The binder covers a patch of the target, a DUF427 domain-containing protein, made mostly of loops, where prolines and other hydrophobic residues lie among charged side chains.

Target sequence: MTAIPAARDVRTTPEGLLWAPSERWVRGRTGGITVVDSRHPVLVWEPGVPVPLYAFPRADVREDLLHPAKNPRTGTHTGSRIFYDVELDGERLENAAWTFPADDLAGHIAFEWFRRSGRGLEHWYEEEEEIFIHPRDPYKRVDAVPSSRHVQVEIDGTLVADTHRPVLLFETGLPTRYYMPREDVRLDLLRPSDLSTGCPYKGTATYWAWPGEGDEPANLVWSYPEPLPAVAAVKDLLAFYNEAVDITVDGERLGRPVTPFTSKRPGQDSRRAESGPAPCSGAPSPRSE

The starting design is a helical minibinder of 63 residues: GELEILEALGDQAYDESRDFMLDRYGDDGVSTEDEKQEVLNSPEFMMYAMNRMQELQDEYFNQ

In silico complex, binder last:
């Protein structure tokens, strides 16, 4: 059987980085200045890190704004990287960029998103869309699909949502999320939360908490009031953590997923213990401390 | 039972991922407890932990 050779190849460097060319036009800006302007970005995955970074041909970067890092990162995971600070008008963004002197990416400059998302360059764009947190991974899907299935949600034995008009969100590596019209949710049983989280695929989520018994309400419900265009169908709909609620679809009770966050208990990890995966990889714990 | 195994693998994935992420990202001059918690609440940590759990499940069940 012959496969059709149409997909971009993921490549491996001698040091174990994965990388792939991207056709996206990527710009990075700070202080009103474009620091990166590239139609030839490369997506880079560090060993064991499942979200990508961008790297760019040197010619597409304002290298005059890059200076050898005053306090370069160290540790077993830095490899052969050479770190740079970005300086503009008296502001210094430490370790915001690096190079790979010993492999296929030697002609490229990478930018750190993870540890300082929103702290490095102020604004990043894929085409005309501003992106946050990290580059979007083209090998992951986020599909928001309108449905007529009957979805019911119970929390602690109480029916809190019942709809025939959900939007189902299929996201690579995550449980299917069921987004409910607000009129089909018992919002009177929920408390608004001041928790807000970002996702590079979906936008900014706002939360509601289930008060439960005792003093530990759980941020089990979220919504995207201004979703990114690719998932516009979920606008203002409410979703629930499958890991913490009981969901019935067309009369069939679903099992709860087991995740690294399933058995986390209040106070065990001091502050921000998590219950289940976030609505996107970028969401913090649904429990408020 | 299989549920107890999955929960144990989930706890292992969380602990290994926490140790890795704090070593890689949390201690390089951003050492306050709030800054370390910012790493543990990051999208990168959550994706790392989910991926690690899948690897542990594959190893345990002979994948």
């Amino acid at each position: 059987m012959t496969a059709i050779p149409a997909a971009r190849d993921v490549r491996t460097t001698p040091e174990g980085l994965l990388w792939a060319p991207s056709e996206r036009w990527v710009r990075g800006r700070t202080g009103g200045i474009t620091v990166v302007d590239s139609r030839h970005p490369v997506l880079v995955w560090e060993p064991g890190v499942p979200v990508p970074l961008y790297a760019f041909p040197r010619a597409d970067v304002r290298e005059d704004l890059l200076h050898p890092a005053k306090n370069p990162r160290t540790g077993t995971h830095t490899g052969s990287r050479i770190f740079y600070d970005v300086e503009l008008d008296g502001e210094r963004l430490e370790n915001a960029a690096w190079t790979f002197p010993a492999d296929d990416l030697a002609g490229h400059i990478a930018f750190e998103w993870f540890r300082r998302s929103g702290r490095g360059l102020e604004h990043w764009y894929e085409e005309e869309e501003e992106i946050f947190i990290h580059p979007r991974d083209p090998y992951k899907r986020v599909d928001a699909v309108p449905s007529s299935r009957h979805v019911q949600v119970e929390i602690d034995g109480t029916l809190v949502a019942d709809t025939h008009r959900p939007v189902l969100l299929f996201e690579t590596g995550l449980p299917t999320r069921y987004y409910m019209p607000r009129e089909d949710v018992r919002l009177d049983l929920l408390r608004p939360s001041d928790l807000s989280t970002g996702c590079p695929y979906k936008g900014t989520a706002t939360y509601w908490a289930w008060p439960g018994e005792g003093d530990e309400p759980a941020n089990l419900v979220w919504s995207y009031p201004e979703p990114l265009p690719a998932v516009a169908a979920v606008k203002d709909l409410l979703a629930f953590y499958n890991e913490a609620v009981d969901i019935t679809v067309d009369g069939e009770r679903l099992g709860r997923p087991v995740t690294p966050f399933t058995s986390k208990r209040p106070g065990q990890d001091s502050r921000r213990a998590e219950s289940g995966p976030a609505p996107c990889s970028g969401a913090p714990s649904p429990r408020s401390e | 039972g299989e549920l107890e195994i999955l929960e144990a693998l989930g706890d292992q994935a969380y602990d290994e991922s926490r140790d890795f992420m704090l070593d890689r990202y949390g201690d390089d001059g951003v050492s306050t407890e709030d800054e370390k918690q910012e790493v543990l609440n990051s999208p990168e940590f959550m994706m790392y932990a989910m991926n690690r759990m899948q690897e542990l499940q594959d190893e345990y069940f002979n994948q």

All structures and outcomes here are computed predictions, plausible but untested by experiment. Each step mutates the current lead, the best binder so far.

Problem: Should the L3R variant bind the target worse than the starting design?

Solution: No, it is predicted to bind far better and becomes the current lead. In helix 1, Leu3 only grazes target Val258. Arginine rests against that valine and hydrogen-bonds to the backbone of target Arg256. The binder also shifts, bringing its Asp27 to the backbone of target Thr76 and His77, so the benefit may come from both sites.

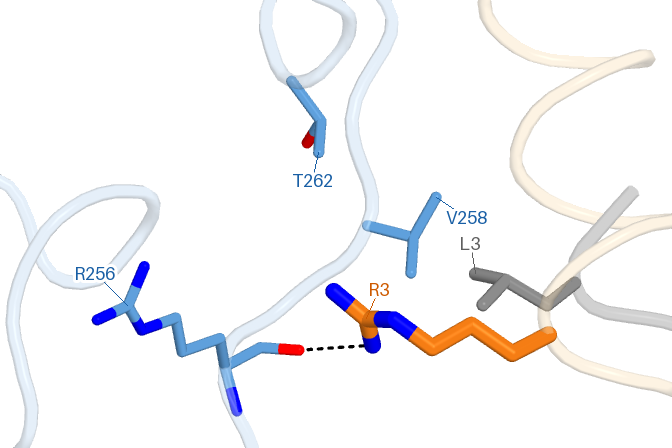
L3R beside target Arg256, Val258 and Thr262, with the old side chain gray, the new one orange and target residues blue. Only one of the repeated predictions is pictured each time, with dashes for its possible hydrogen bonds; the text counts only contacts that most of the models share.

Problem: What is the effect of Y14E with V39Y on binding?

Solution: Strongly negative, in the prediction. Binder Tyr14 lies against target Pro260 and Phe261, while Val39 in helix 2 has no steady partner. The variant cannot be placed reliably. Losing the aromatic contact could hurt, but either mutation may be responsible.

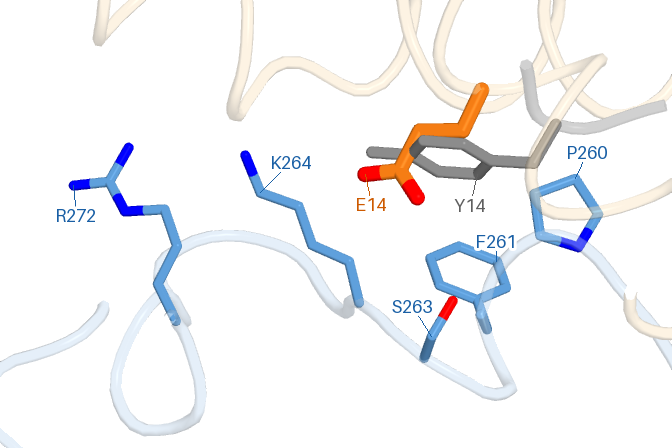
Y14E near target Pro260, Phe261 and Lys264.

Problem: Could D27L weaken the interaction?

Solution: Yes, weaker binding is expected. Asp27 in helix 1 hydrogen-bonds to the backbone of target Thr76 and His77. A leucine side chain cannot accept such bonds, and it finds no lasting contact as the binder moves.

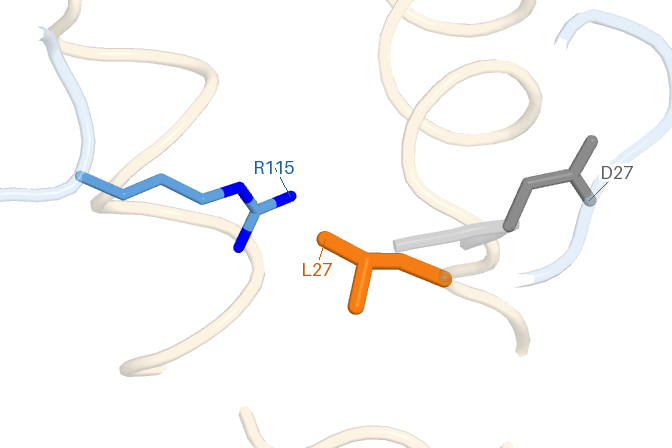
D27L near target Arg115, with the old binder laid onto the new pose.

Problem: True or false: with D23P and F45V, the binder no longer binds as well as the current lead.

Solution: True, it is predicted to bind less well. Binder Asp23 loses its hydrogen bond to target His77, and valine in helix 3 fails to reach target Phe261 as phenylalanine does. Proline may also distort helix 1, but these effects cannot be separated.

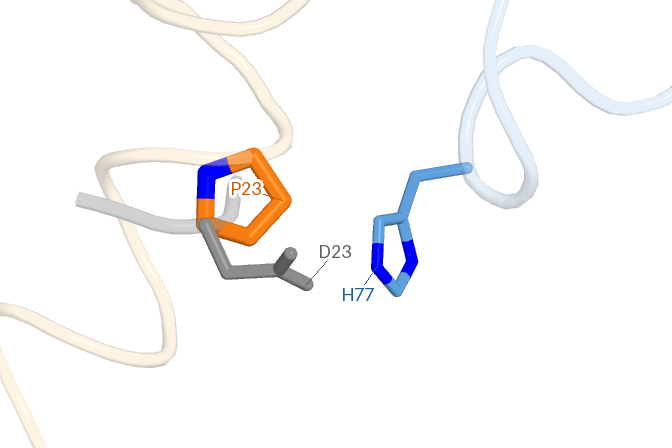
D23P beside target His77.

Problem: Should we expect P43N with M50K to bind worse?

Solution: Yes, worse in the model. In helix 3, Pro43 sits against target Ile133 and His134, whereas asparagine meets Cys280 instead. Binder Lys50 gains a hydrogen bond to the backbone of target Gly173 but loses methionine's contact with Thr259. Polar replacements may suit this largely hydrophobic face poorly.

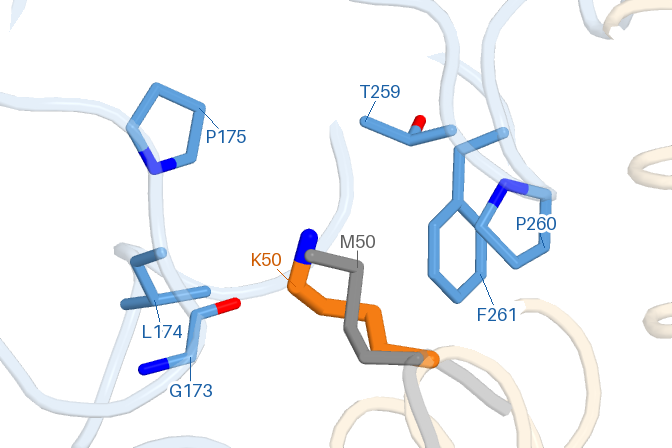
M50K among target Gly173, Leu174, Thr259 and Pro260.

Problem: What does L6R do to binding?

Solution: Neutral, by prediction, so the lead stays. Both side chains at this helix 1 position lean on target Val258, suggesting that arginine's hydrocarbon stem can stand in for leucine.

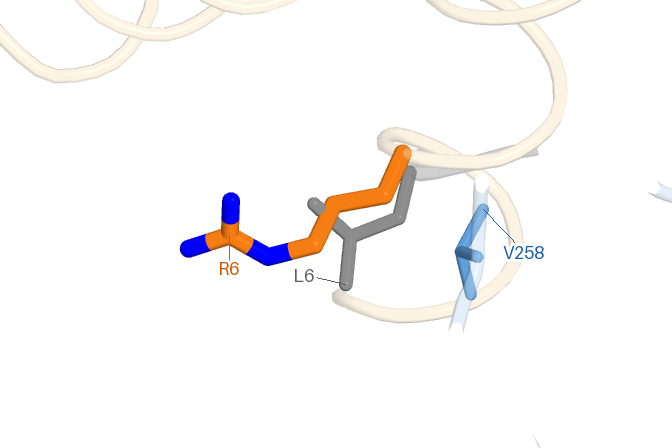
L6R beside target Val258.

Problem: Might S42N loosen the binder's hold?

Solution: Yes, that is the prediction. In a binder loop, Ser42 has no regular partner, while asparagine reaches target Phe114. However, the binder shifts and its Asp27 loses its hydrogen bonds to the target backbone, which probably outweighs the local gain.

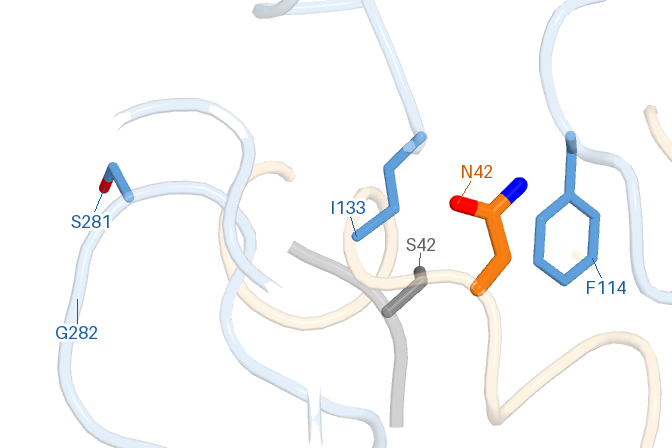
S42N near target Phe114 and Ile133.

Problem: True or false: R3E binds less well than the current lead.

Solution: True, as modelled. Glutamate keeps neither of binder Arg3's contacts, with target Arg256 and Val258. It is shorter, and its carboxylate cannot donate a hydrogen bond to a backbone carbonyl, which may explain the loss.

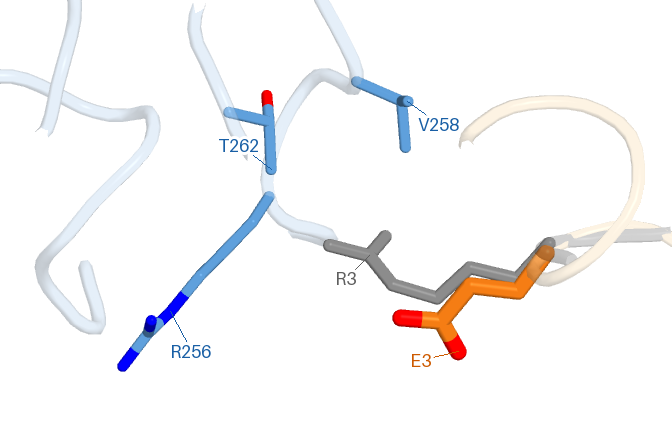
R3E near target Arg256 and Val258.

Problem: Should the variant with N41D and N51Y bind worse?

Solution: No, predicted binding is about the same, and the lead is unchanged. Binder Asn41 gives up faint contacts with target Pro277 and Ser281, while binder Tyr51 merely brushes target Ala3 and Thr172. Both positions seem peripheral.

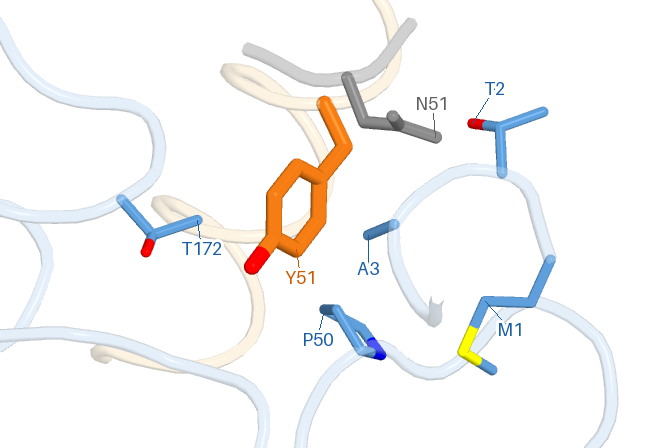
N51Y near target Ala3, Pro50 and Thr172.

Problem: How does Q37Y affect binding?

Solution: The computed effect is neutral, and the mutation is not kept. Gln37 in helix 2 skims target Arg272, and tyrosine only skims its neighbours Arg271 and Ala273, so the ring apparently adds little.

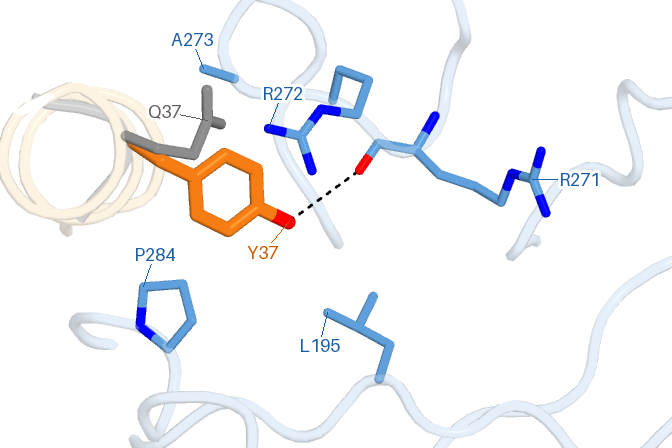
Q37Y near target Arg271, Arg272 and Ala273.

Problem: Could D28F weaken the interaction?

Solution: Unlikely; it is predicted to strengthen it, and this variant becomes the current lead. Asp28 in helix 1 forms a salt bridge with target Arg73 but sits near the like charge of target Glu112. Phenylalanine nestles among target His77, Thr78, Arg81 and Phe83, while its backbone hydrogen-bonds to Arg73 and Arg119. Burying a ring and removing the repulsion seem worth more than the salt bridge.

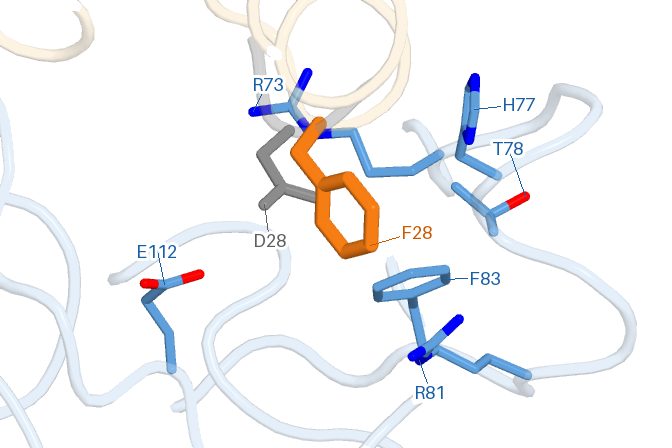
D28F among target Arg73, His77, Thr78, Arg81, Phe83 and Glu112.

Problem: True or false: E44A with Y48A reduces binding.

Solution: False; predicted binding improves, and both join the current lead. These helix 3 alanines keep contact with target Val51 and Pro50, respectively, while letting go of Phe114 and Gly48. Binder Met21 now meets target Val49. Smaller side chains may let the helices settle closer, though neither mutation can be credited alone.

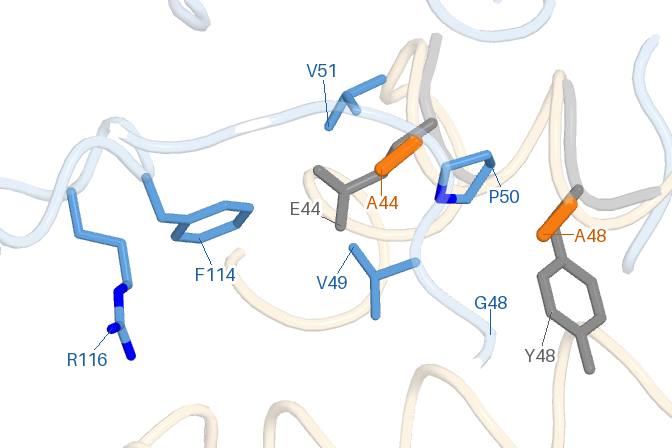
E44A and Y48A near target Gly48, Pro50, Val51 and Phe114.

Problem: Should R3M with D27L bind worse than the current lead?

Solution: Yes, far worse by prediction. Binder Met3 still touches target Val258 but lacks the hydrogen bond to Arg256. Binder Leu27 loses the bonds to target Thr76 and His77, and neighbouring Phe28 also leaves that histidine. Helix 1 plausibly loosens at both ends.

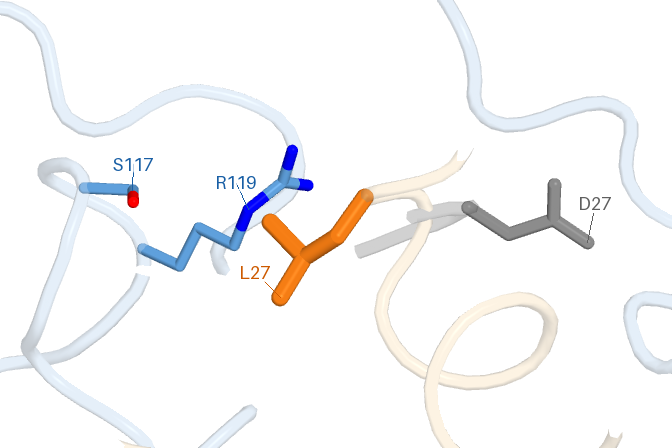
D27L near target Ser117 and Arg119, with the old binder laid onto the new pose.

Problem: What is the effect of D27Y on binding?

Solution: Strongly negative, as computed. Tyrosine only grazes target Arg119, the aspartate's hydrogen bonds vanish, and binder Phe28 loses its contacts with target Arg73 and His77. Together with D27L, this suggests that the target loop needs a compact hydrogen-bond acceptor.

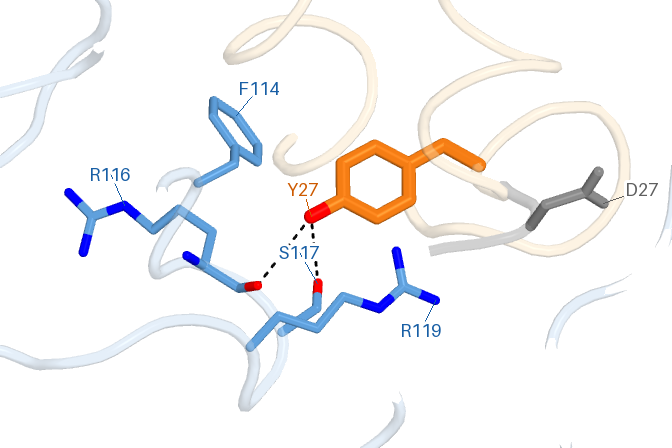
D27Y near target Phe114, Arg116 and Arg119, with the old binder laid onto the new pose.

Problem: Could E38R with V39F weaken the interaction?

Solution: Yes, it is expected to. Glu38 and Val39 in helix 2 both rest on target Phe114, and neither replacement holds a contact. Extra bulk, or positive charge near the target's arginines, may be the cause.

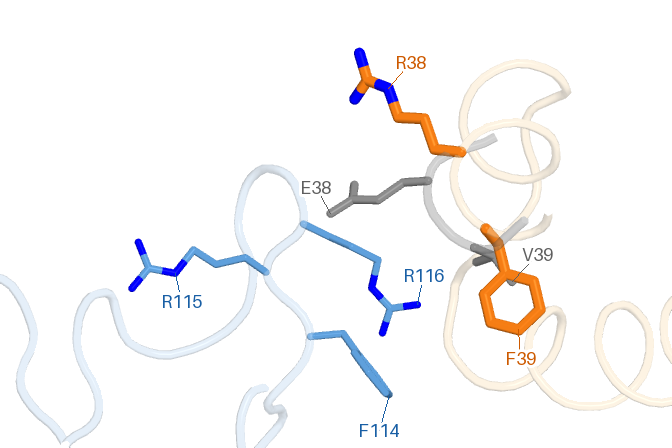
E38R and V39F near target Phe114, Arg115 and Arg116.

Problem: True or false: with L6K and R18F, binding falls short of the current lead's.

Solution: True, by a wide predicted margin. Binder Lys6 keeps the contact with target Val258, and binder Phe18 gains one with target Arg272, so local contacts do not explain the drop. It may reflect a shift that takes binder Glu38 and Val39 off target Phe114, and binder Met21 off target Val49.

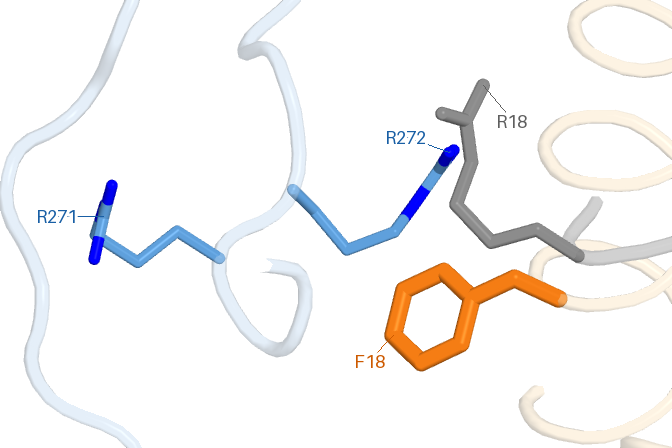
R18F near target Arg271 and Arg272.

Problem: Should we expect M46Y with N51Y to bind worse?

Solution: No, about the same in the model, so the lead stays. In helix 3, Tyr46 preserves methionine's contacts with target Leu174 and Phe261, trading Pro277 for Pro279. Binder Tyr51 sits more fully against target Pro50, without evident benefit.

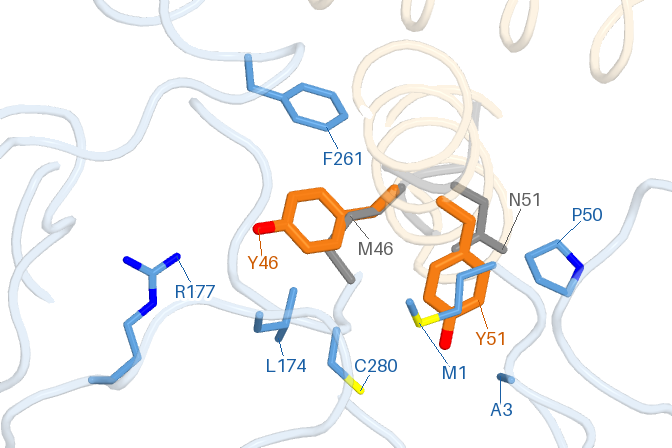
M46Y and N51Y near target Pro50, Leu174 and Phe261.

The best design overall carries L3R, D28F, E44A and Y48A, and is predicted to bind far better than the start.

Final sequence: GEREILEALGDQAYDESRDFMLDRYGDFGVSTEDEKQEVLNSPAFMMAAMNRMQELQDEYFNQ

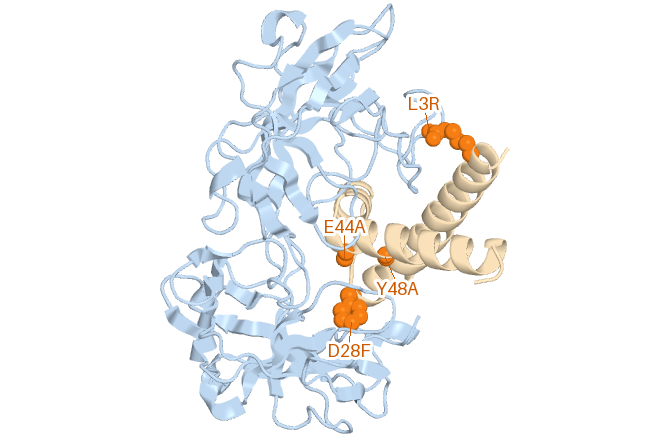
The final complex, with the target pale blue, the binder pale orange and side chains that differ from the start as orange spheres.

The predictions favor a binder whose first helix is held at both ends. At one end, Arg3 reaches the backbone of target Arg256 and lies against Val258. At the other, Asp27 hydrogen-bonds to the backbone of target Thr76 and His77, while an aromatic ring at binder position 28 fits beside target His77 and Phe83.

Elsewhere they favor mostly hydrophobic contact. Binder Tyr14, Phe45, Met46 and Met50 gather around target Pro260 and Phe261, a pair of alanines at binder positions 44 and 48 faces target Val51 and Pro50, and binder Glu38 and Val39 cover target Phe114. Binder positions 37, 41 and 51 appear tolerant. The predictions argue against an acid at position 3, leucine or tyrosine at 27, and new contacts that come at the price of pulling the binder off these anchors.